Client: What is the target, and where is its site?

Consultant: It is the GntR-type helix-turn-helix domain of YieP, an uncharacterized transcriptional regulator from Escherichia coli. The site spans helices, strands and loops, mixing arginines and glutamates with hydrophobic patches.

Client: The target sequence is: KNLSYVLAEKLAQRILKGEYEPGTILPGEIELGEQFGVSRTAVREAVKTLTAKGMVLPRPRIGTRVMPQ

My starting antibody Fv is: VH: EVQLVESGGGLVQPGRSLTLSCGASGFTFSKYDMHWVRQAPGKGLEWVSGIDPKFGFAGYADSVKGRFIISRDNAKNSLYLHMRSLTAEDTALYYCAKEKSTDPFEVGGLDYWGQGTLVTVSS VL: QSVLTQPPSVSAAPGQKVAISCSGSTSNIEKGYVSWYQQFPGTAPKLLLYDDDKRPSGIPDRFSGSKSGTSATLGITGLQTGDEAVYFCSTDLLNDVGSLFGGGTKLTVL

Folding the sequences together gives this model.
């Protein structure tokens, strides 16, 4: 099981549990990599997965925002 | 031809408010993040704020958070910066700038900038 | 406080090459994405490079970028008098708010 998939699952569960309210900023790429012990590439792939599922909206300089369900 | 034209700058007293506008043409404004960047006289550049095209999610520099509000009107191809509680530290040339990429995973630069509108905060 | 440090000025003769450095940290340069901007007096900045080493359309290949550790470098070869300007580095993170800019380097072509 690759690290990006595991990270995406963990973040999805946090979003579904309401740990992040809609419109709030997801922790940044560096913070997530440090929290989960994963590379920048793994964080980016995880965020891509969440984006494809409609759960977040990543925007450079604006932040990655949690989407309403 | 991409064109960004800022307006609304001027001389204001500390503590007052001012709204800047930026008119855009030559690209599909409603597809791109837009930003304000300022440059104090004789100084470097400071990113101020940015806003996404669809949901209005806005980011702010710590130096302006709580005082400035960015907004956009996609029907008018216009970007706005409402500035309140102005101080001398806000004196700068304010640029409207376009995000280069619509790909959320490409960290592009700001590829087009207006000529700026000057805000001077002085008593 | 997060800071990108650039030399205040550099100079070189026409036809020569120059390197302009941008020093930062693991969190802004090493893990971030570097852009470079050119600013002539009285004009807006112009994007020269983004994503460390990529050139937008219309920027000649004599402008190049590189990054090693916590330092980024703008290289300019075949210097022309028209290259005389101030050059800013900037860094971005994909998922974070904002951009960080260096203080700028004035290039003089003698």
């Amino acid at each position: 099981k690759n690290l990006s998939y595991v990270l995406a699952e963990k973040l999805a569960q946090r979003i579904l549990k309401g740990e992040y309210e809609p419109g709030t900023i997801l922790p940044g790429e560096i913070e997530l990599g440090e929290q989960f012990g994963v590379s920048r590439t793994a964080v980016r792939e995880a965020v891509k997965t969440l984006t494809a599922k409609g759960m977040v909206l990543p925007r450079p300089r604006i932040g990655t925002r949690v989407m309403p369900q | 031809e991409v064109q960004l034209v800022e307006s609304g700058g001027g001389l204001v007293q500390p503590g007052r408010s001012l709204t800047l506008s930026c008119g855009a043409s030559g690209f599909t404004f409603s597809k791109y993040d837009m930003h304000w960047v300022r440059q104090a006289p004789g100084k470097g550049l400071e990113w101020v704020s940015g806003i996404d095209p669809k949901f209005g999610f806005a980011g702010y520099a710590d130096s302006v958070k709580g005082r400035f509000i960015i907004s956009r009107d996609n029907a008018k191809n216009s970007l706005y910066l409402h500035m309140r509680s102005l101080t001398a530290e806000d004196t700068a040339l304010y640029y409207c700038a376009k995000e280069k990429s619509t790909d959320p995973f490409e960290v592009g630069g700001l590829d087009y900038w207006g000529q700026g509108t000057l805000v001077t905060v002085s008593s | 406080q997060s800071v990108l440090t650039q030399p205040p000025s550099v100079s070189a003769a026409p036809g020569q090459k120059v390197a302009i450095s941008c020093s930062g940290s693991t969190s802004n340069i090493e893990k971030g994405y570097v852009s470079w901007y050119q600013q002539f007096p009285g004009t807006a900045p112009k994007l020269l490079l983004y994503d460390d080493d990529k050139r937008p359309s219309g920027i000649p290949d004599r402008f190049s970028g590189s990054k090693s550790g916590t330092s980024a470098t703008l290289g300019i070869t075949g210097l022309q008098t028209g290259d005389e300007a101030v050059y800013f580095c900037s860094t971005d993170l994909l998922n974070d708010v904002g951009s960080l800019f260096g203080g700028g380097t004035k290039l003089t072509v003698l």

Consultant: Numbering runs sequentially along each chain, and I mark the antibody's residues as heavy or light. All structures and changes in binding here are computed, not measured.

Client: In the light CDR3, Leu93 rests against target Ile30 and Leu94 against target Arg44. Could light Leu93→His with Leu94→Met boost predicted affinity?

Consultant: No, predicted binding stays level, so the starting sequence remains the working design. Both new side chains keep those partners. Light Met94 adds a backbone hydrogen bond to target Glu29, and light Gly32 one to target Arg40, without evident benefit.

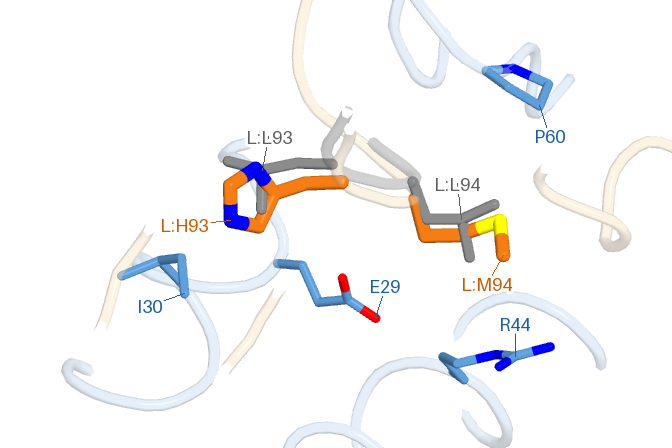
Light Leu93→His and Leu94→Met near target Glu29, Ile30, Arg44 and Pro60, with old side chains gray, new ones orange and target residues blue. Throughout, dashed lines are the polar contacts of just the one model drawn; only those that persist from model to model count as bonds in the text.

Client: What is light Leu94→Ile alone likely to do to binding, given that leucine's contact with target Arg44?

Consultant: Nothing, by prediction. Isoleucine still lies against the arginine, though light Tyr33 stops packing there. One hydrophobic side chain seems to serve as well as another.

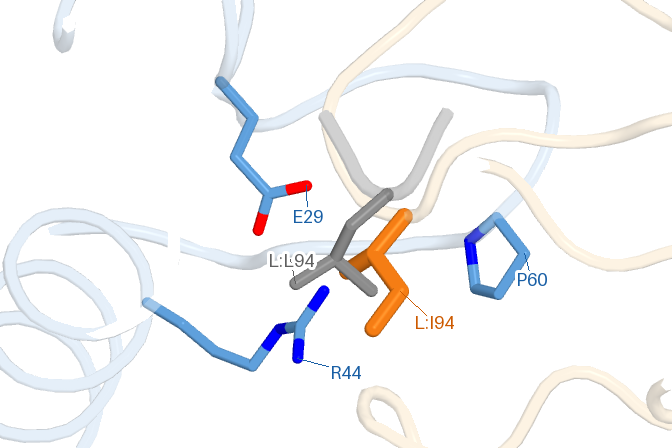
Light Leu94→Ile with target Glu29, Arg44 and Pro60.

Client: Light Ser27, in CDR1, only grazes target Ile30. Briefly: light Ser27→Phe and binding?

Consultant: No predicted effect. The ring does settle against Ile30, but extra hydrophobic contact at this spot apparently earns little.

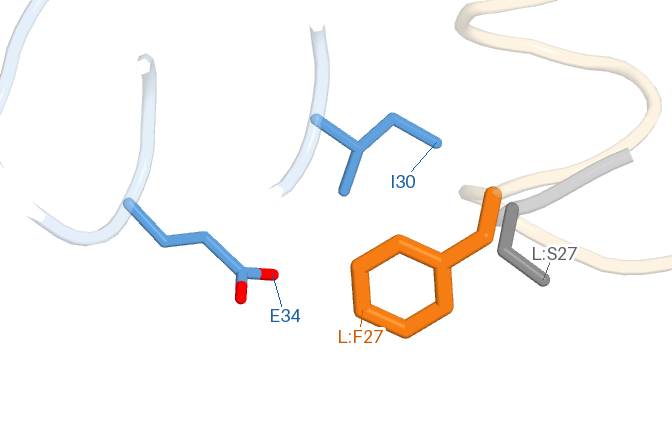
Light Ser27→Phe with target Ile30 and Glu34.

Client: Heavy Pro53, in CDR2, hardly reaches target Arg59. Is the heavy Pro53→Arg mutant expected to bind more tightly or more loosely than the working design?

Consultant: More tightly, by prediction, and it becomes the working design. That is surprising, since it brings two positive charges together. However, neighbouring heavy Asp52 now packs against target Arg59 and forms a salt bridge with it. Replacing the rigid proline may let the loop fit that arginine better.

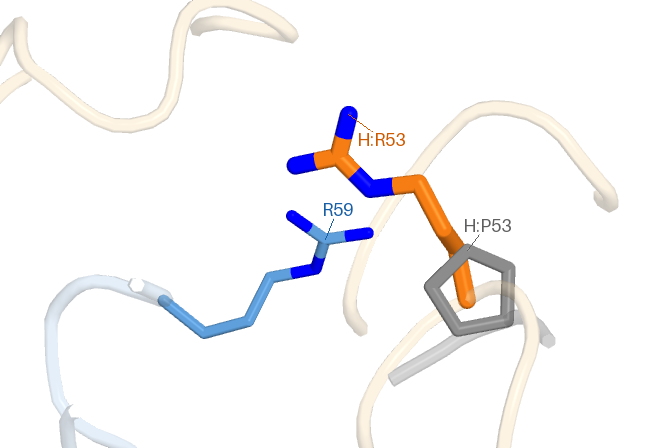
Heavy Pro53→Arg with target Arg59.

Client: Heavy Ile51 just brushes target Ile62, and light Tyr33 hydrogen-bonds to target Arg44. What's the verdict on heavy Ile51→Leu with light Tyr33→Arg?

Consultant: Neutral: predicted binding is unchanged, and neither is kept. The leucine remains marginal, while the new arginine trades the hydrogen bond for a like charge near target Arg44. Light Asn95 gains a hydrogen bond to the backbone of target Pro27, which may compensate.

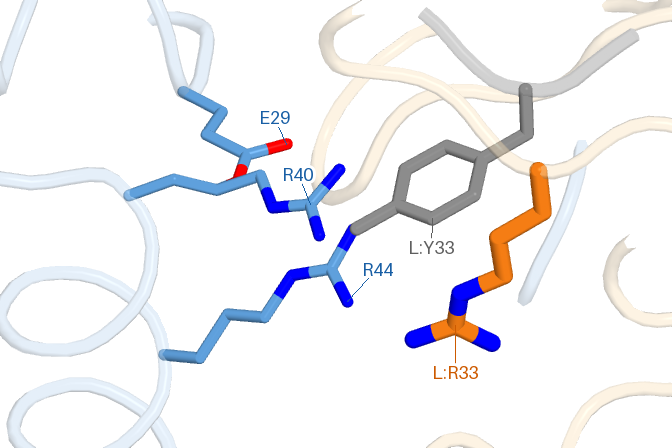
Light Tyr33→Arg with target Glu29, Arg40 and Arg44.

Client: Heavy Arg53 sits near target Arg59, and light Leu93 touches target Ile30. Would you expect heavy Arg53→Tyr with light Leu93→Ala to destabilise the complex?

Consultant: No, modelled stability stays the same, and the working design stands. Tyrosine lies against target Arg59, and even alanine reaches Ile30. Heavy Asp52 loses its packing and salt bridge with Arg59, so that bridge seems dispensable here. Perhaps tyrosine's packing and the removal of repulsion make up for it.

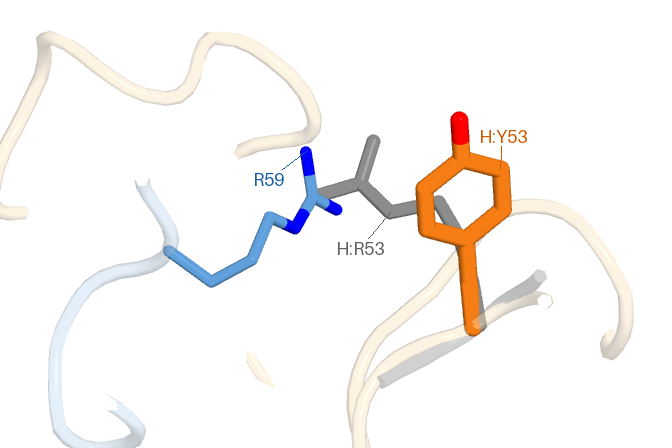
Heavy Arg53→Tyr with target Arg59.

Client: Heavy Phe57, in CDR2, covers target Leu57, Arg65 and Met67. Could heavy Phe57→Gly strengthen predicted binding?

Consultant: No, it is predicted to reduce binding sharply. Glycine only skims target Ile62 and Arg65. Heavy Ala58 loses its backbone hydrogen bond to Arg65, and heavy Asp52 its bridge to target Arg59. New contacts from light Asp96 to target Gly28 and Glu29 do not rescue it. The ring probably both covers a hydrophobic patch and steadies its loop.

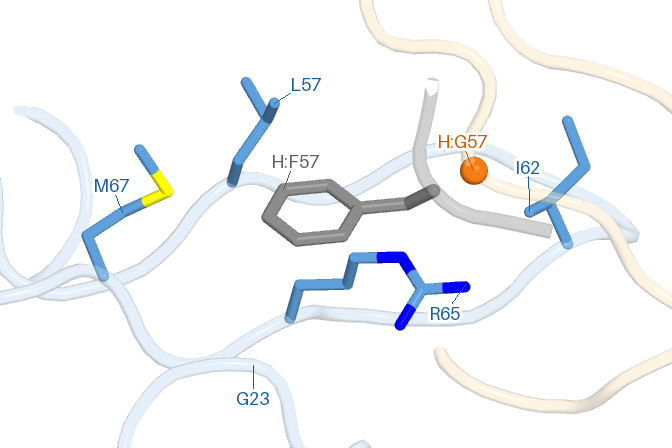
Heavy Phe57→Gly with target Gly23, Leu57, Ile62, Arg65 and Met67.

Client: Light Asp96, in CDR3, makes a backbone-to-backbone hydrogen bond with target Arg61. What is light Asp96→Thr likely to do?

Consultant: Likely nothing. Threonine keeps that bond, as one might expect of an interaction that uses only the main chain.

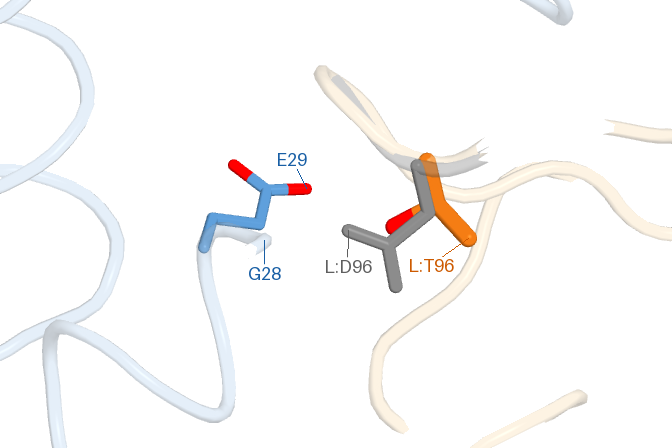
Light Asp96→Thr with target Gly28 and Glu29.

Client: Heavy Gly59 lies at the fringe of target Ile62 and Arg65. Briefly: heavy Gly59→Asp and binding?

Consultant: No effect is predicted. The aspartate meets target Ile25 and forms no salt bridge with Arg65, while light Lys31 picks up packing against target Arg40. An acid that finds no charged partner presumably has little to offer.

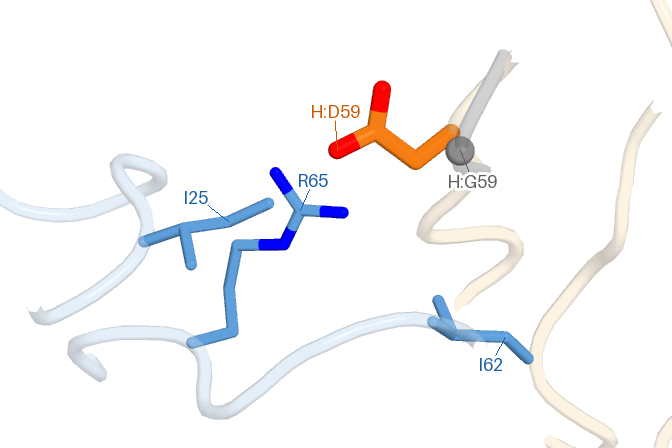
Heavy Gly59→Asp with target Ile25, Ile62 and Arg65.

Client: Light Val97 makes glancing contact with target Ile25, Arg61, Ile62 and Gly63. Is the light Val97→Gln mutant modelled as a tighter or looser binder than the working design?

Consultant: Neither; it is predicted to bind about as well. Glutamine packs against both isoleucines and hydrogen-bonds to the backbone of Ile62. The cost of taking a polar group out of water may cancel those gains.

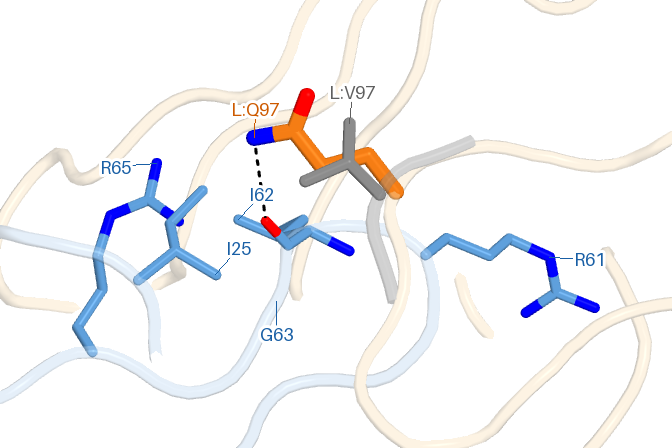
Light Val97→Gln with target Ile25, Arg61, Ile62, Gly63 and Arg65.

Client: Heavy Phe105, in CDR3, nestles against target Val47, Lys48 and Pro58, with a backbone hydrogen bond to target Arg44. Light Leu93 touches target Ile30. What's the verdict on heavy Phe105→Arg with light Leu93→Trp?

Consultant: Unfavourable, with weaker predicted binding. Arginine keeps the backbone bond but gives up Val47 and Pro58, and puts its positive charge against Lys48. Tryptophan leaves Ile30 and forms a backbone bond with target Arg61, and some packing appears around target Pro60 and Arg61. I suspect the lost phenylalanine, since light position 93 has tolerated other changes, but this mutant cannot separate the two.

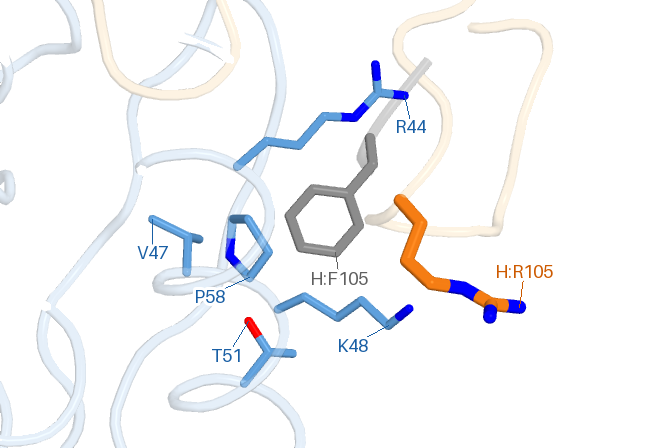
Heavy Phe105→Arg with target Arg44, Val47, Lys48, Thr51 and Pro58.

Client: In the working design, light Leu94 lies against target Glu29 and Arg44. Would you expect light Leu94→Lys to destabilise the complex?

Consultant: No, the complex is predicted to be stabilised, and this becomes the working design. Lysine runs along target Ile30 and Glu31 and forms a salt bridge with target Glu34. Light Asp96 also gains contact with target Gly28 and a hydrogen bond to the backbone of Glu29, despite their like charges. Light Tyr33 loses its hydrogen bond to Arg44, and light Leu93 and heavy Leu110 lose packing. A positive charge reaching this acidic helix plausibly supplies what methionine and isoleucine could not.

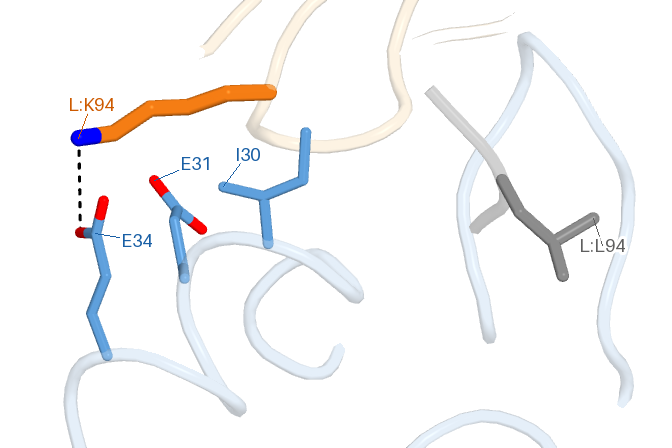
Light Leu94→Lys, with the old binder laid onto the new pose, beside target Ile30, Glu31 and Glu34.

Client: Light Asp96 now has those contacts with target Gly28 and Glu29, plus backbone bonds to target Arg61, Ile62 and Gly63. Could light Asp96→Ala boost predicted affinity?

Consultant: No, it is expected to reduce binding. Alanine keeps only the bond to Arg61. Light Lys94 slips off target Ile30 and heavy Phe105 loses its bond to target Arg44, although the contacts given up in the previous mutant return. Threonine was tolerated before aspartate had this larger role, so the position may matter more alongside light Lys94, or may simply need a polar side chain.

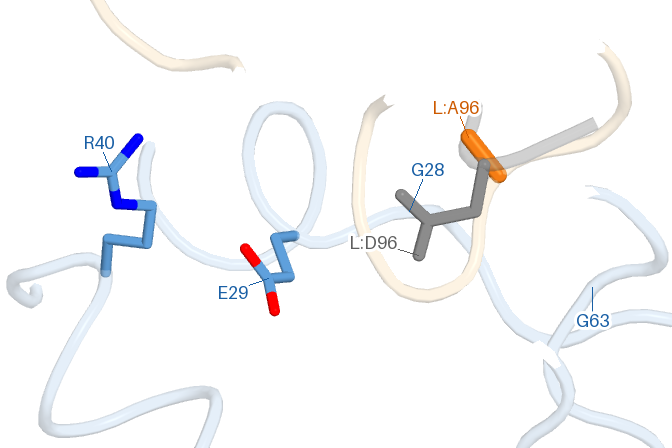
Light Asp96→Ala with target Gly28, Glu29, Arg40 and Gly63.

Client: Light Gly98 hydrogen-bonds to target Arg61, backbone to backbone. What is light Gly98→Phe likely to do to binding?

Consultant: Diminish it greatly, by prediction. That bond survives, and heavy Trp47, Val107 and Leu110 gain packing around target Pro60 and Arg61. But three heavy-chain polar links disappear: Asp52 to target Arg59, Phe105 to target Arg44 and Gly108 to target Arg61. I infer that a ring crowds the space around Arg61 and displaces neighbouring loops.

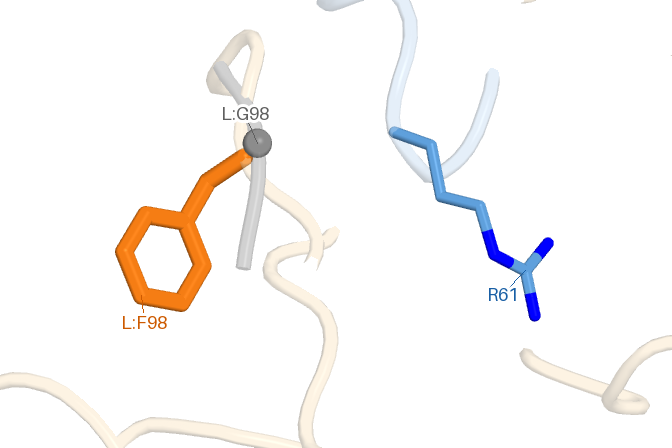
Light Gly98→Phe with target Arg61.

Client: Briefly, for that same glycine and its backbone bond: light Gly98→Tyr and binding?

Consultant: It is predicted to impair it severely. The backbone bond persists and the same extra packing appears. Heavy Phe105 again loses its bond to target Arg44, while light Tyr33 comes off target Arg40 and light Lys94 off target Ile30. Both rings suggest a need for glycine's small size or backbone flexibility.

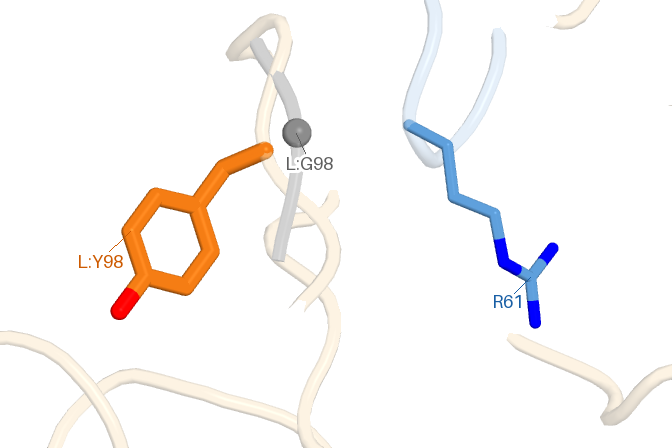
Light Gly98→Tyr with target Arg61.

Client: Heavy Pro104 rests on target Pro58 and Pro60, while light Gly98 bonds to target Arg61. Is heavy Pro104→Ala with light Gly98→Arg expected to bind more tightly or more loosely than the working design?

Consultant: Far more loosely, by prediction. The model finds no reliable arrangement for the complex, so I cannot describe new contacts. Another large residue at light position 98 could be enough to explain it, which leaves the proline's contribution unknown.

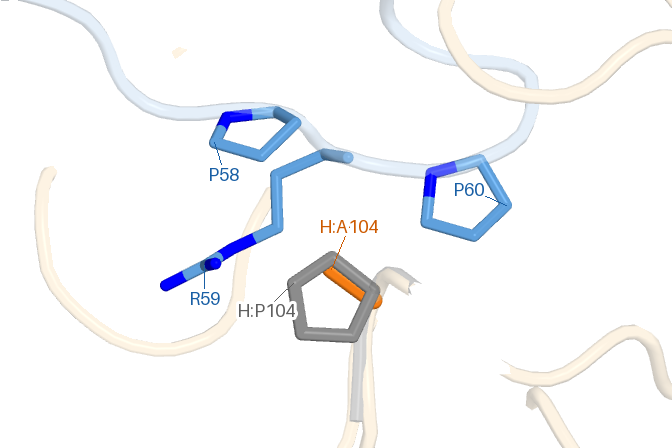
Heavy Pro104→Ala with target Pro58, Arg59 and Pro60.

Client: Light Val97 still only skirts target Ile25, Arg61, Ile62 and Gly63, and light Ser99 scarcely meets Arg61. What's the verdict on light Val97→Ile with Ser99→Asp?

Consultant: Favourable: predicted binding improves, and both are kept. Isoleucine packs against target Ile62, and aspartate both packs against target Arg61 and forms a salt bridge with it. Heavy Leu110 returns to Arg61 and light Tyr33 to target Arg44. Meanwhile, light Asp92 loses its bridge to Arg61, and light Asp96 its backbone bond to Ile62. Both substitutions suit their partners chemically, but neither can take the credit alone.

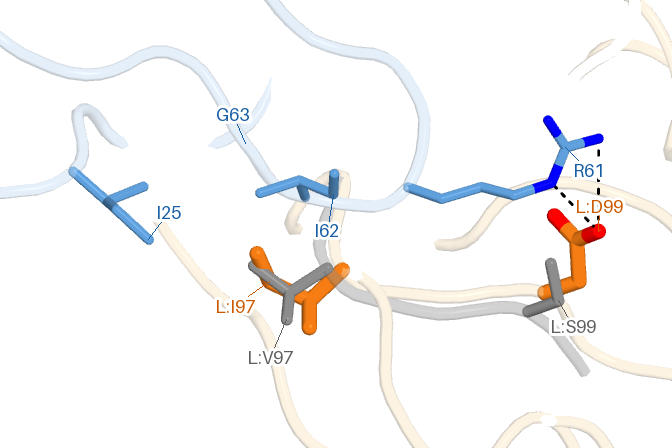
Light Val97→Ile and Ser99→Asp with target Ile25, Arg61, Ile62 and Gly63.

Client: Which design is best overall?

Consultant: That last one, carrying heavy Pro53→Arg and light Leu94→Lys, Val97→Ile and Ser99→Asp. It is predicted to bind far better than the starting antibody, and its interface is modelled with confidence.

Its sequence is: VH: EVQLVESGGGLVQPGRSLTLSCGASGFTFSKYDMHWVRQAPGKGLEWVSGIDRKFGFAGYADSVKGRFIISRDNAKNSLYLHMRSLTAEDTALYYCAKEKSTDPFEVGGLDYWGQGTLVTVSS VL: QSVLTQPPSVSAAPGQKVAISCSGSTSNIEKGYVSWYQQFPGTAPKLLLYDDDKRPSGIPDRFSGSKSGTSATLGITGLQTGDEAVYFCSTDLKNDIGDLFGGGTKLTVL

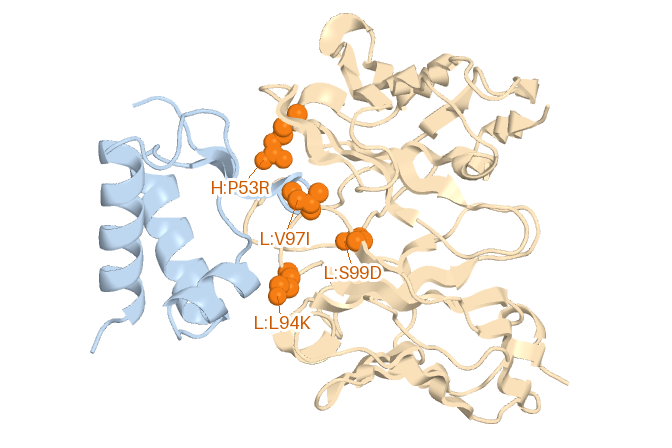
The whole final complex, with the target pale blue, the binder pale orange and side chains that differ from the start as orange spheres.

Client: So what does this target want from a binder?

Consultant: The predictions favour a close, acidic surround for target Arg61: salt bridges from heavy Glu99 and light Asp99, packing from heavy His35 and Leu110, and backbone bonds from heavy Gly108 and light Asp96 and Gly98. Acids also meet other target arginines, with heavy Asp33 and Asp52 at Arg59 and light Asp92 at Arg40. Heavy position 53 fares better as arginine than proline, and tyrosine looks comparable in a paired substitution.

They also favour aromatic cover on two patches: heavy Phe55 and Phe57 around target Leu57, Arg65 and Met67, and probably heavy Phe105 on target Val47, Lys48, Thr51 and Pro58. Light position 94 prefers a lysine reaching target Glu34, with aspartate retained at light 96, and isoleucine at light 97 is a reasonable match for target Ile62.

They argue against bulk at light Gly98, against stripping the side chain from heavy Phe57 or light Asp96 and, less certainly, against a positive charge beside target Lys48. Added contact alone, as at light position 27 or heavy position 59, brings no predicted gain.